User: Which surface of this glyoxalase/bleomycin resistance protein/dioxygenase does the 64-residue minibinder cover?

Target: MNSFAGSAIDHVGIGVSDISHAQVFYESVLRPLGITLVMSIANEPPCAKPRRLGFGSGGKPFFWVHEAPVPSQGAHIALIATSREAVDAFYAAGIAAGGQDNGAPGIRRNYHSGYYAAYVLAPHDVNLEACSGLMKPDTHLGENARHREVSDDQATSYLYP

Starting binder: QNDLFDDPPGGYLVFFFDENGEPRIKEFETMVAIIRFLTENSDKVSKRVLVEDSYGERFSIRLI

Predicted complex (target, then binder):
Amino acid sequence: MNSFAGSAIDHVGIGVSDISHAQVFYESVLRPLGITLVMSIANEPPCAKPRRLGFGSGGKPFFWVHEAPVPSQGAHIALIATSREAVDAFYAAGIAAGGQDNGAPGIRRNYHSGYYAAYVLAPHDVNLEACSGLMKPDTHLGENARHREVSDDQATSYLYP
Amino acid sequence: QNDLFDDPPGGYLVFFFDENGEPRIKEFETMVAIIRFLTENSDKVSKRVLVEDSYGERFSIRLI
Repeated sequence: MNSFAGSAIDHVGIGVSDISHAQVFYESVLRPLGITLVMSIANEPPCAKPRRLGFGSGGKPFFWVHEAPVPSQGAHIALIATSREAVDAFYAAGIAAGGQDNGAPGIRRNYHSGYYAAYVLAPHDVNLEACSGLMKPDTHLGENARHREVSDDQATSYLYP
Repeated sequence: QNDLFDDPPGGYLVFFFDENGEPRIKEFETMVAIIRFLTENSDKVSKRVLVEDSYGERFSIRLI
């Protein structure tokens, strides 16, 4: 059996009180990230089980929104954006869809100089983030690697023999 | 509020039409298994499938 334990989230679920409103919001805010509605689960009368919406990519649902009498409150979820333009579009779509500003698109230097992110409060104050940029560079090692190589005795290949 | 899917002990029956329009039934223990099956076989199942859990509750799943 092939397991991906420990390194990746297969899916998440968020409870909302008004799933029709949440559908409109999440369809809008997630689209710039390449995340669309790919599955929906609905009651067959007389069943009263909660409705569920599966958002994802490539046909795989990984961001679930479901009806809940006690909605999820105040969670923080960061989604990967493929570009800074996608972060900007995510924010604009979220605001246009009625989300609250929680951090306009911009560099987040407290993380690292390449981290570009925006934050929108979704229904029930879920802090939804889109972020773009490489993994945190190793600034005490990586960004100065060429300079360290020059100052080390091993700089011969850098100076090119 | 903790569980995205609350699977009953007796699992599920899933009713769908295959790519030839023939009715099919498959058994699954969990919703995660159903979702994986639908994701991996989206070209071989009808866009709407009917699910009945072991308590007799019915719902449908639509592939968008």

Model: Mostly β-strands and their adjoining loops. The binder's fourth strand pairs with the target's Val38 to Glu44 stretch, while its helix and N-terminal loop settle around target Trp64. All structures and binding effects here come from computation, not measurement. Each mutant is built on and compared with the template, the best design so far.

User: What happens with isoleucine in place of Gln1 and valine in place of Arg58 in the binder?

Model: The pair is predicted to be neutral, so the template stays. Position 1 has no stable contact either way, and valine keeps arginine's packing and backbone hydrogen bond with target Glu44.

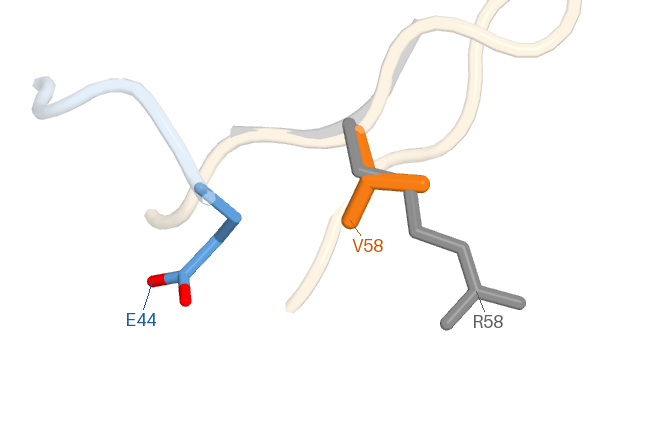
Valine (orange) in place of Arg58 (gray), with target Glu44 in blue. Here and below, any dashes link polar atoms that lie close in one sampled model; only those that persist from model to model count as bonds in the text.

User: And leucine in place of Gln1, with serine in place of Arg58?

Model: Again, predicted binding is essentially unchanged, and neither is kept. Leu1 finds no lasting partner, while Ser58 retains both contacts with target Glu44, suggesting that they need no long, charged side chain.

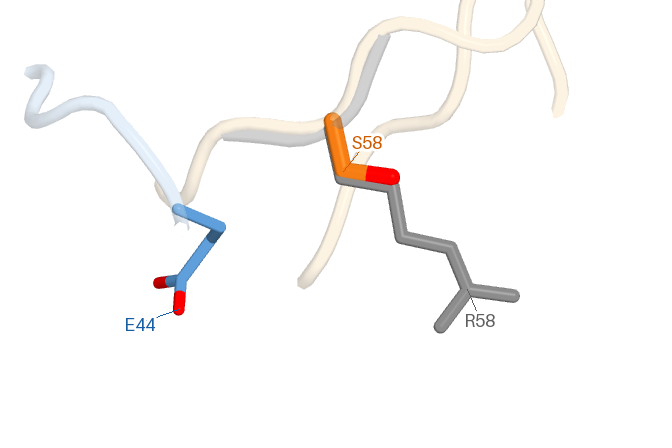
Serine in place of Arg58, beside target Glu44.

User: What about glutamine in place of Met31 and serine in place of Thr39?

Model: This mutant is predicted to boost binding greatly and becomes the template. In the helix, Met31 only grazes target Ile41, whereas Gln31 hydrogen-bonds to target Arg52. Position 39 trades packing against target Lys60 for a hydrogen bond to the target's Gly59 backbone. Either new bond could explain the gain.

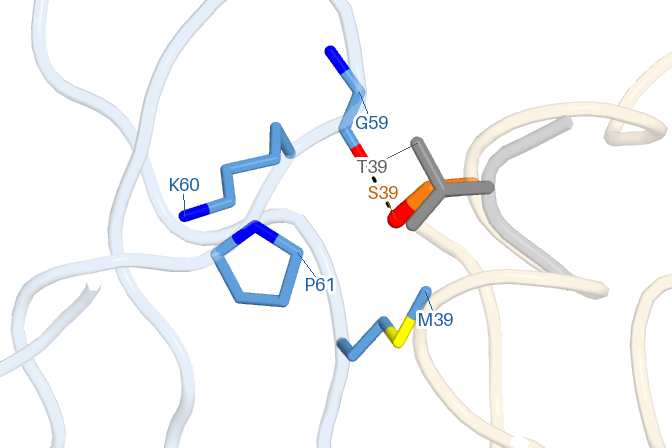
Serine in place of Thr39, near target Gly59, Lys60 and Pro61.

User: Serine in place of Gln1 and valine in place of Pro8?

Model: Together they are predicted to be beneficial, and both carry forward. Neither new residue holds a target contact, so the cause is unclear, although binder Asn2 now rests against target Pro69.

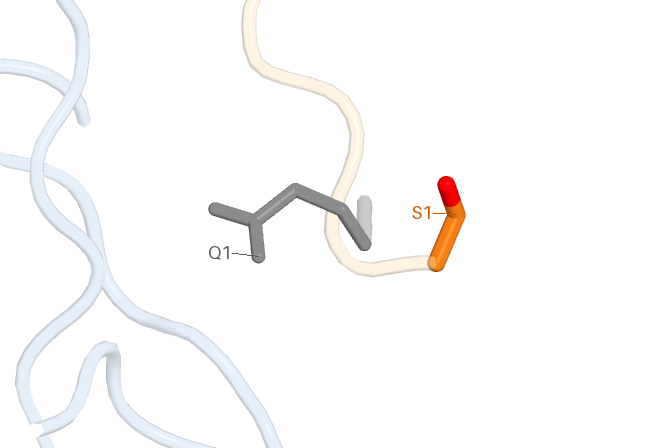
Serine in place of Gln1, with the old binder overlaid on the new pose and no target residue close enough to draw.

User: How about isoleucine in place of Phe5 and serine in place of Ile61?

Model: These are predicted to diminish binding sharply and are dropped. In the template, Phe5 lies against target His11 and Trp64, and Ile61 against target Met39 and Ile41. The mutant cannot be placed reliably, perhaps because two separate patches lose hydrophobic bulk at once.

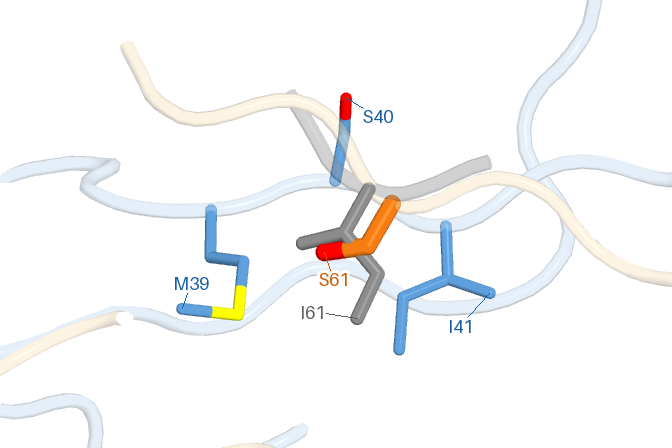
Serine in place of Ile61, with target Met39, Ser40 and Ile41.

User: Isoleucine in place of Leu4, plus arginine in place of Leu38?

Model: The combination is predicted to be strongly deleterious, so the template stands. Ile4 keeps leucine's contacts with target Arg52, Trp64 and His66, and either residue at 38 only brushes target Met39. Binder Asn2 loses its packing against target Pro69, but the contacts hardly explain so large a drop.

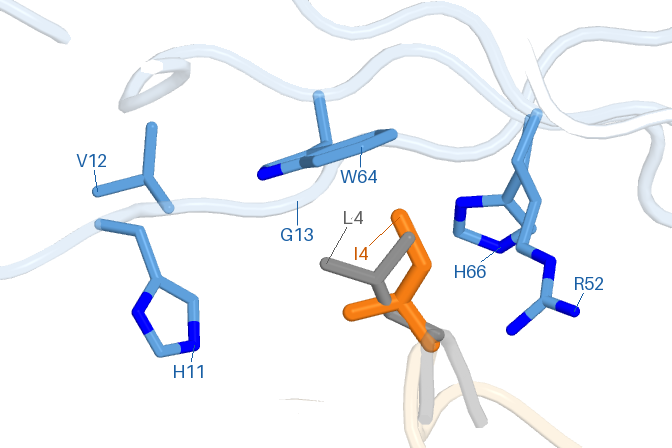
Isoleucine in place of Leu4, among target Arg52, Trp64 and His66.

User: What does tyrosine in place of Asn2 do?

Model: It is predicted to be neutral, and Asn2 stays. Asparagine touches target Pro69 and hydrogen-bonds to the target's Val70 backbone. Tyrosine gives up that bond but spreads across target Pro50, His66 and Pro69, plausibly an even trade.

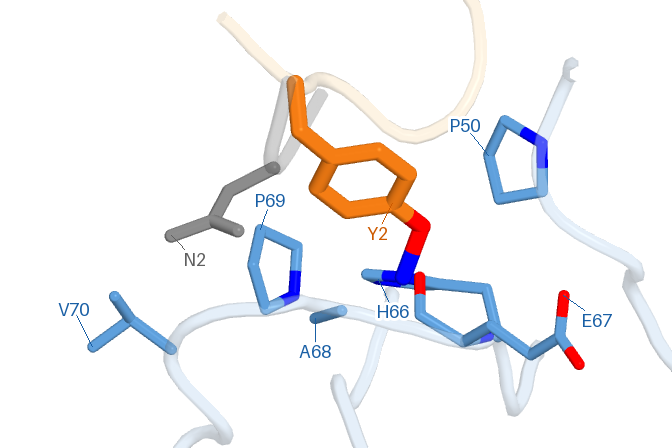
Tyrosine in place of Asn2, near target Pro50, His66, Pro69 and Val70.

User: And lysine in place of Glu57?

Model: This replacement is predicted to boost binding and joins the template. Glu57 forms a salt bridge with target Lys49, whereas Lys57 has no persistent partner. Binder Asn2 gains packing against target Val70, but the local contacts don't explain the improvement. A modelled salt bridge is not always worth preserving.

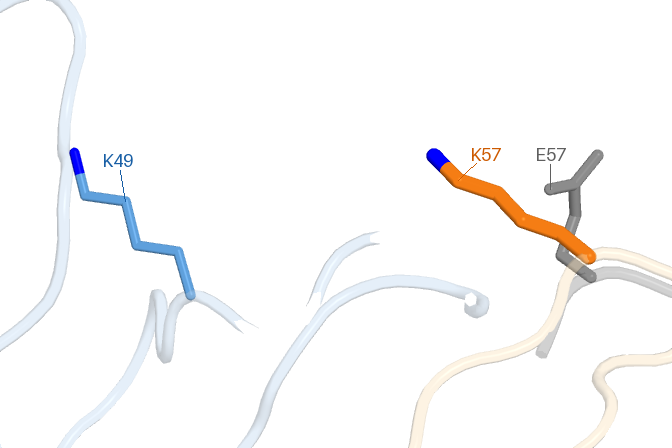
Lysine in place of Glu57, with target Lys49.

User: Leucine in place of Ile35 and histidine in place of Arg58?

Model: This mutant is predicted to be deleterious and is set aside. Ile35 fits against target Met39, Pro61 and Trp64, but leucine, branched differently, reaches only Trp64. His58 loses the packing and backbone bond with target Glu44 and merely skims target Asn43. Either loss could matter.

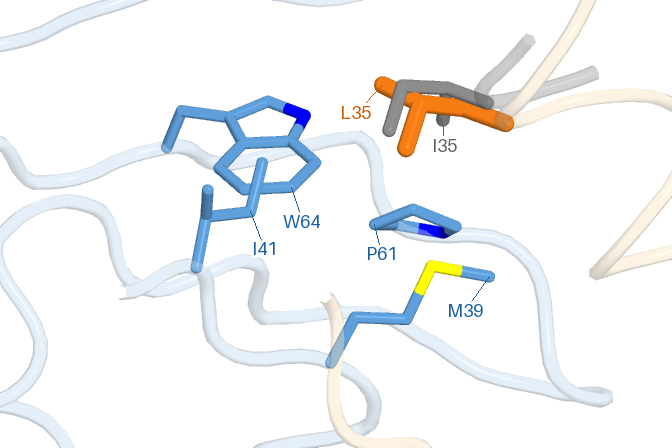
Leucine in place of Ile35, with target Met39, Pro61 and Trp64.

User: What about glutamate in place of Ile35 and phenylalanine in place of Leu38?

Model: Predicted binding is greatly diminished, so neither is kept. No dependable bound arrangement emerges. A charge probably suits Ile35's hydrophobic site poorly, though a bulky ring at 38, where leucine just reaches target Met39, may contribute.

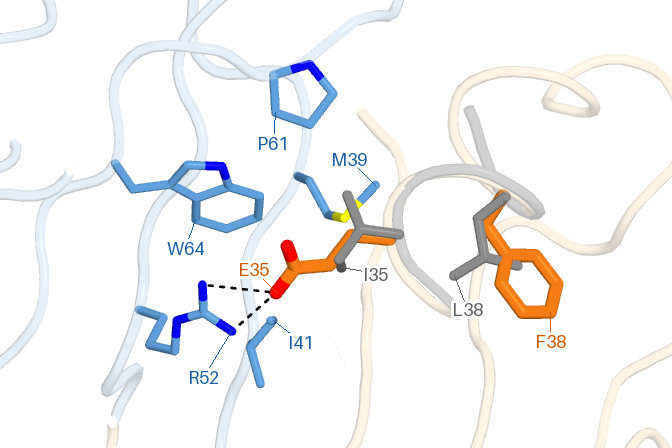
Glutamate in place of Ile35 and phenylalanine in place of Leu38, near target Met39, Pro61 and Trp64.

User: Histidine in place of Leu4 and aspartate in place of Phe5?

Model: They are predicted to be highly deleterious, leaving the template unchanged. Leu4 nestles against target Arg52, Trp64 and His66, with a backbone hydrogen bond to Arg52, and Phe5 leans on the same tryptophan. Neither new residue maintains contact, which suggests that this aromatic patch prefers nonpolar partners.

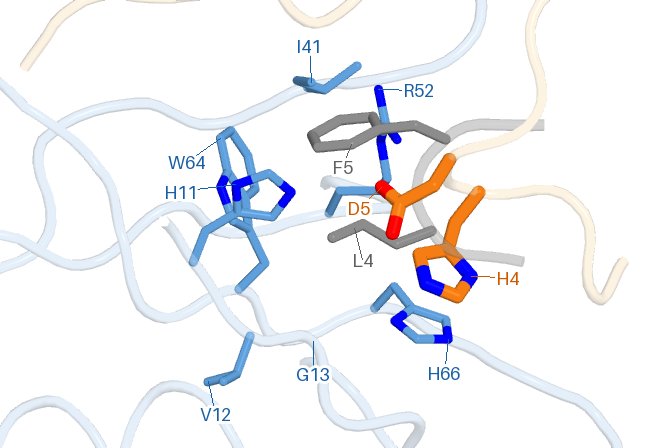
Histidine in place of Leu4 and aspartate in place of Phe5, with target Arg52, Trp64 and His66.

User: How do asparagine in place of Phe5 and methionine in place of Ile64 fare?

Model: The pair is predicted to diminish binding severely and is discarded. Asn5 lets go of target Trp64, and binder Leu4 loses its bond to target Arg52. Met64 keeps the contacts with target Leu37 and Val38 but misses Met39. The loop looks more disrupted, though the effects cannot be separated.

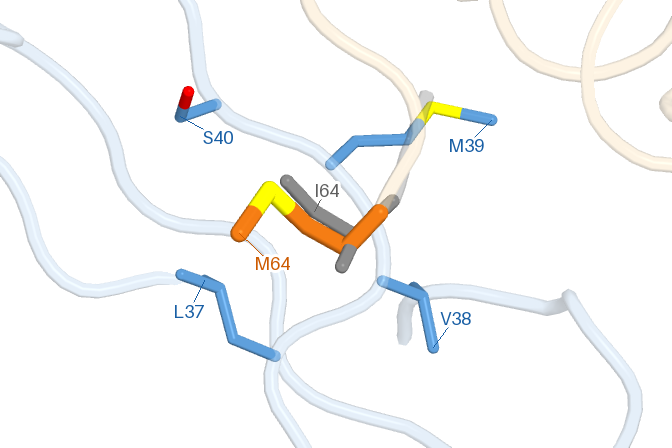
Methionine in place of Ile64, beside target Leu37, Val38 and Met39.

User: Isoleucine in place of Leu4, this time with glutamate in place of Arg62?

Model: A deleterious effect is predicted, so the template holds. Ile4 shifts its packing from target Arg52 to Gly13, and binder Asn2 detaches from target Val70. Glu62 preserves the backbone bond to target Ser40 despite reversing the charge. Both mutants containing Ile4 fall behind, but neither isolates it.

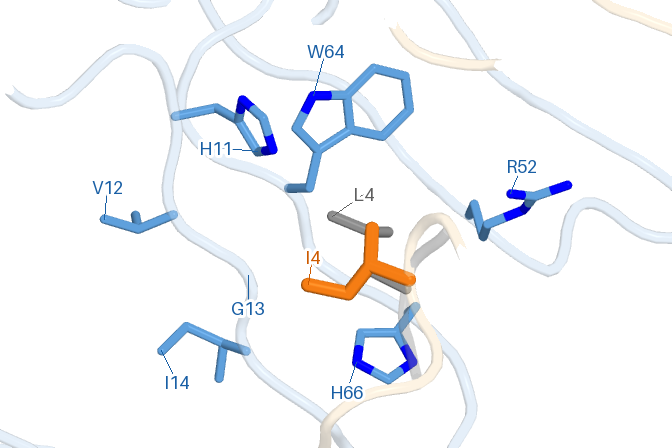
Isoleucine in place of Leu4, with target Gly13, Arg52, Trp64 and His66.

User: Lysine in place of Leu4 and leucine in place of Phe5?

Model: This mutant is predicted to diminish binding greatly and goes no further. Both positions lose their hold around target Trp64, the binder shifts, and its Asn2 leaves target Val70. Lysine's charge may be hard to bury, and leucine may be a poor substitute for an aromatic ring.

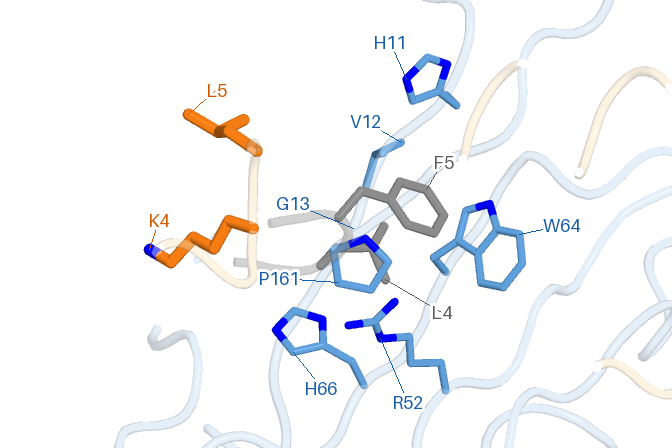
Lysine in place of Leu4 and leucine in place of Phe5, near target Arg52, Trp64 and His66.

User: What about phenylalanine in place of Ile61 and tyrosine in place of Leu63?

Model: These are predicted to be deleterious and are not adopted. Leu63 scarcely meets the target, whereas Tyr63 lies against target Met39 and Gly59 and hydrogen-bonds to the latter's backbone. However, Phe61 keeps target Ile41 while losing Met39, and binder Arg58 loses its packing against target Glu44. The added contacts apparently fail to compensate.

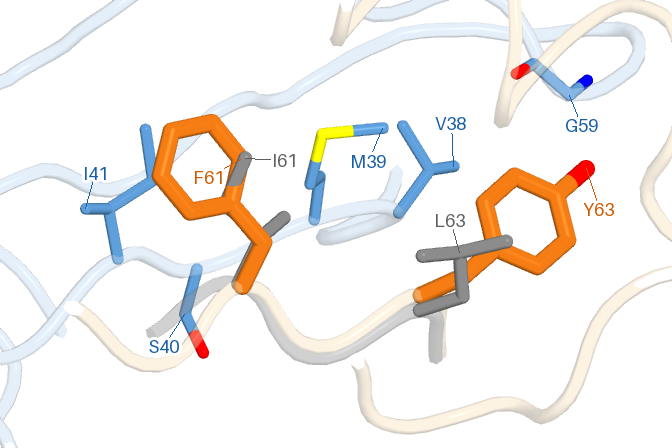
Phenylalanine in place of Ile61 and tyrosine in place of Leu63, with target Met39, Ile41 and Gly59.

User: Alanine in place of Ser1 and histidine in place of Arg62?

Model: Together they are predicted to diminish binding, so the template remains. Ala1 loses only a glancing touch on target Pro69, and His62 retains the backbone bond to target Ser40. The contacts leave this result unexplained.

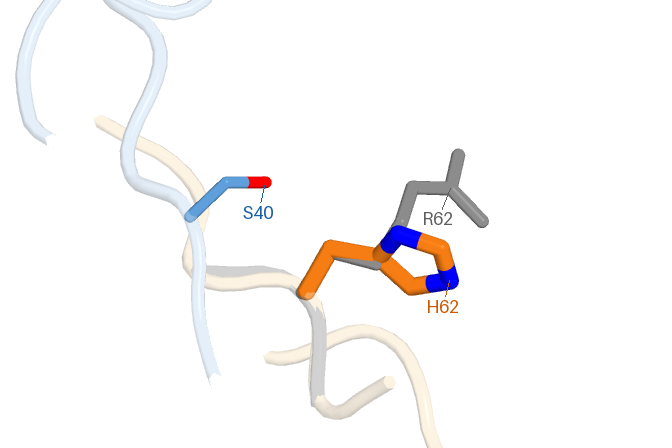
Histidine in place of Arg62, beside target Ser40.

User: Phenylalanine in place of Asn2 and glutamate in place of Phe5?

Model: The prediction is strongly deleterious, and neither carries forward. Position 2 abandons target Pro69 and Val70 for Trp64, while Glu5 leaves that tryptophan and only grazes target Arg52. Binder Leu4 also loses its backbone bond. A ring at 2 seemingly cannot make up for the one removed at 5.

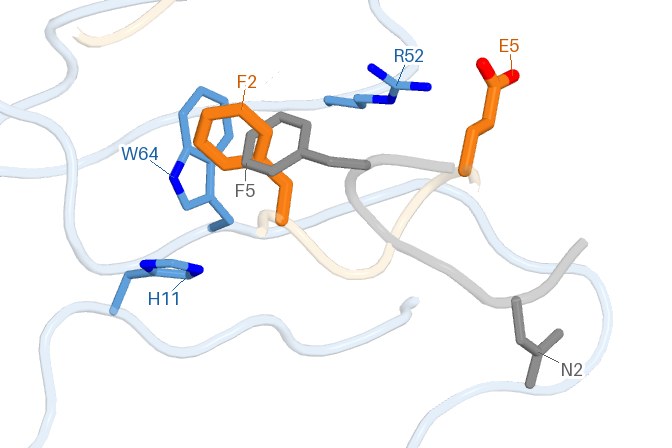
Phenylalanine in place of Asn2 and glutamate in place of Phe5, near target His11, Arg52 and Trp64, with the old binder overlaid on the new pose.

User: And proline in place of Leu4, with glutamate in place of Arg62?

Model: They are predicted to diminish binding steeply and are dropped. Both positions keep their backbone bonds, but Pro4 retains packing only with target His66, losing it with Arg52 and Trp64. Binder Asn2 also releases target Val70. Proline may be too short and rigid to fill leucine's site.

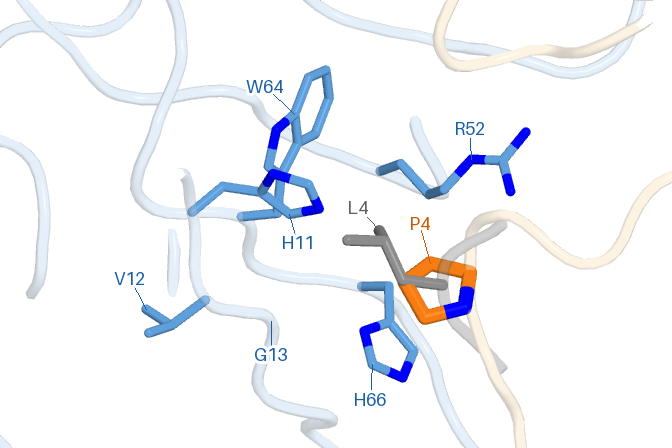
Proline in place of Leu4, with target Arg52, Trp64 and His66.

User: Which design comes out best overall?

Model: The template carrying Ser1, Val8, Gln31, Ser39 and Lys57, which together are predicted to boost binding greatly over the start.

Its sequence: SNDLFDDVPGGYLVFFFDENGEPRIKEFETQVAIIRFLSENSDKVSKRVLVEDSYGKRFSIRLI

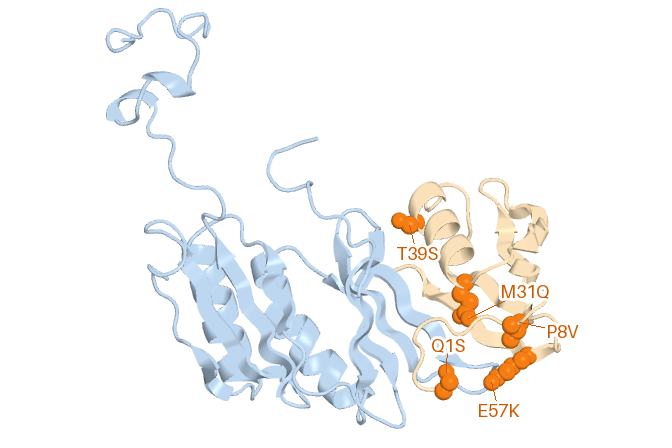
The final complex, with the target pale blue, the binder pale orange and side chains that differ from the start as orange spheres.

User: So what does this target want from a binder?

Model: The predictions favor hydrophobic side chains around target Trp64: the binder's Leu4, aromatic Phe5 and branched Ile35. They also favor backbone pairing from binder positions 58, 60, 62 and 64 to target Glu44, Ala42, Ser40 and Val38, with the binder's Phe59, Ile61 and Ile64 covering the nonpolar side chains alongside.

Around that core, the favored binder has polar Gln31 and Ser39 for hydrogen bonds, lysine rather than glutamate at 57, and arginine at 62. Position 2 tolerates tyrosine, and 58 accepts valine or serine.

Most replacements come in pairs, so individual blame is uncertain. Still, the predictions argue against polar or charged residues at binder positions 4, 5, 35 and 61, and against assuming that another hydrophobic shape will fit there equally well.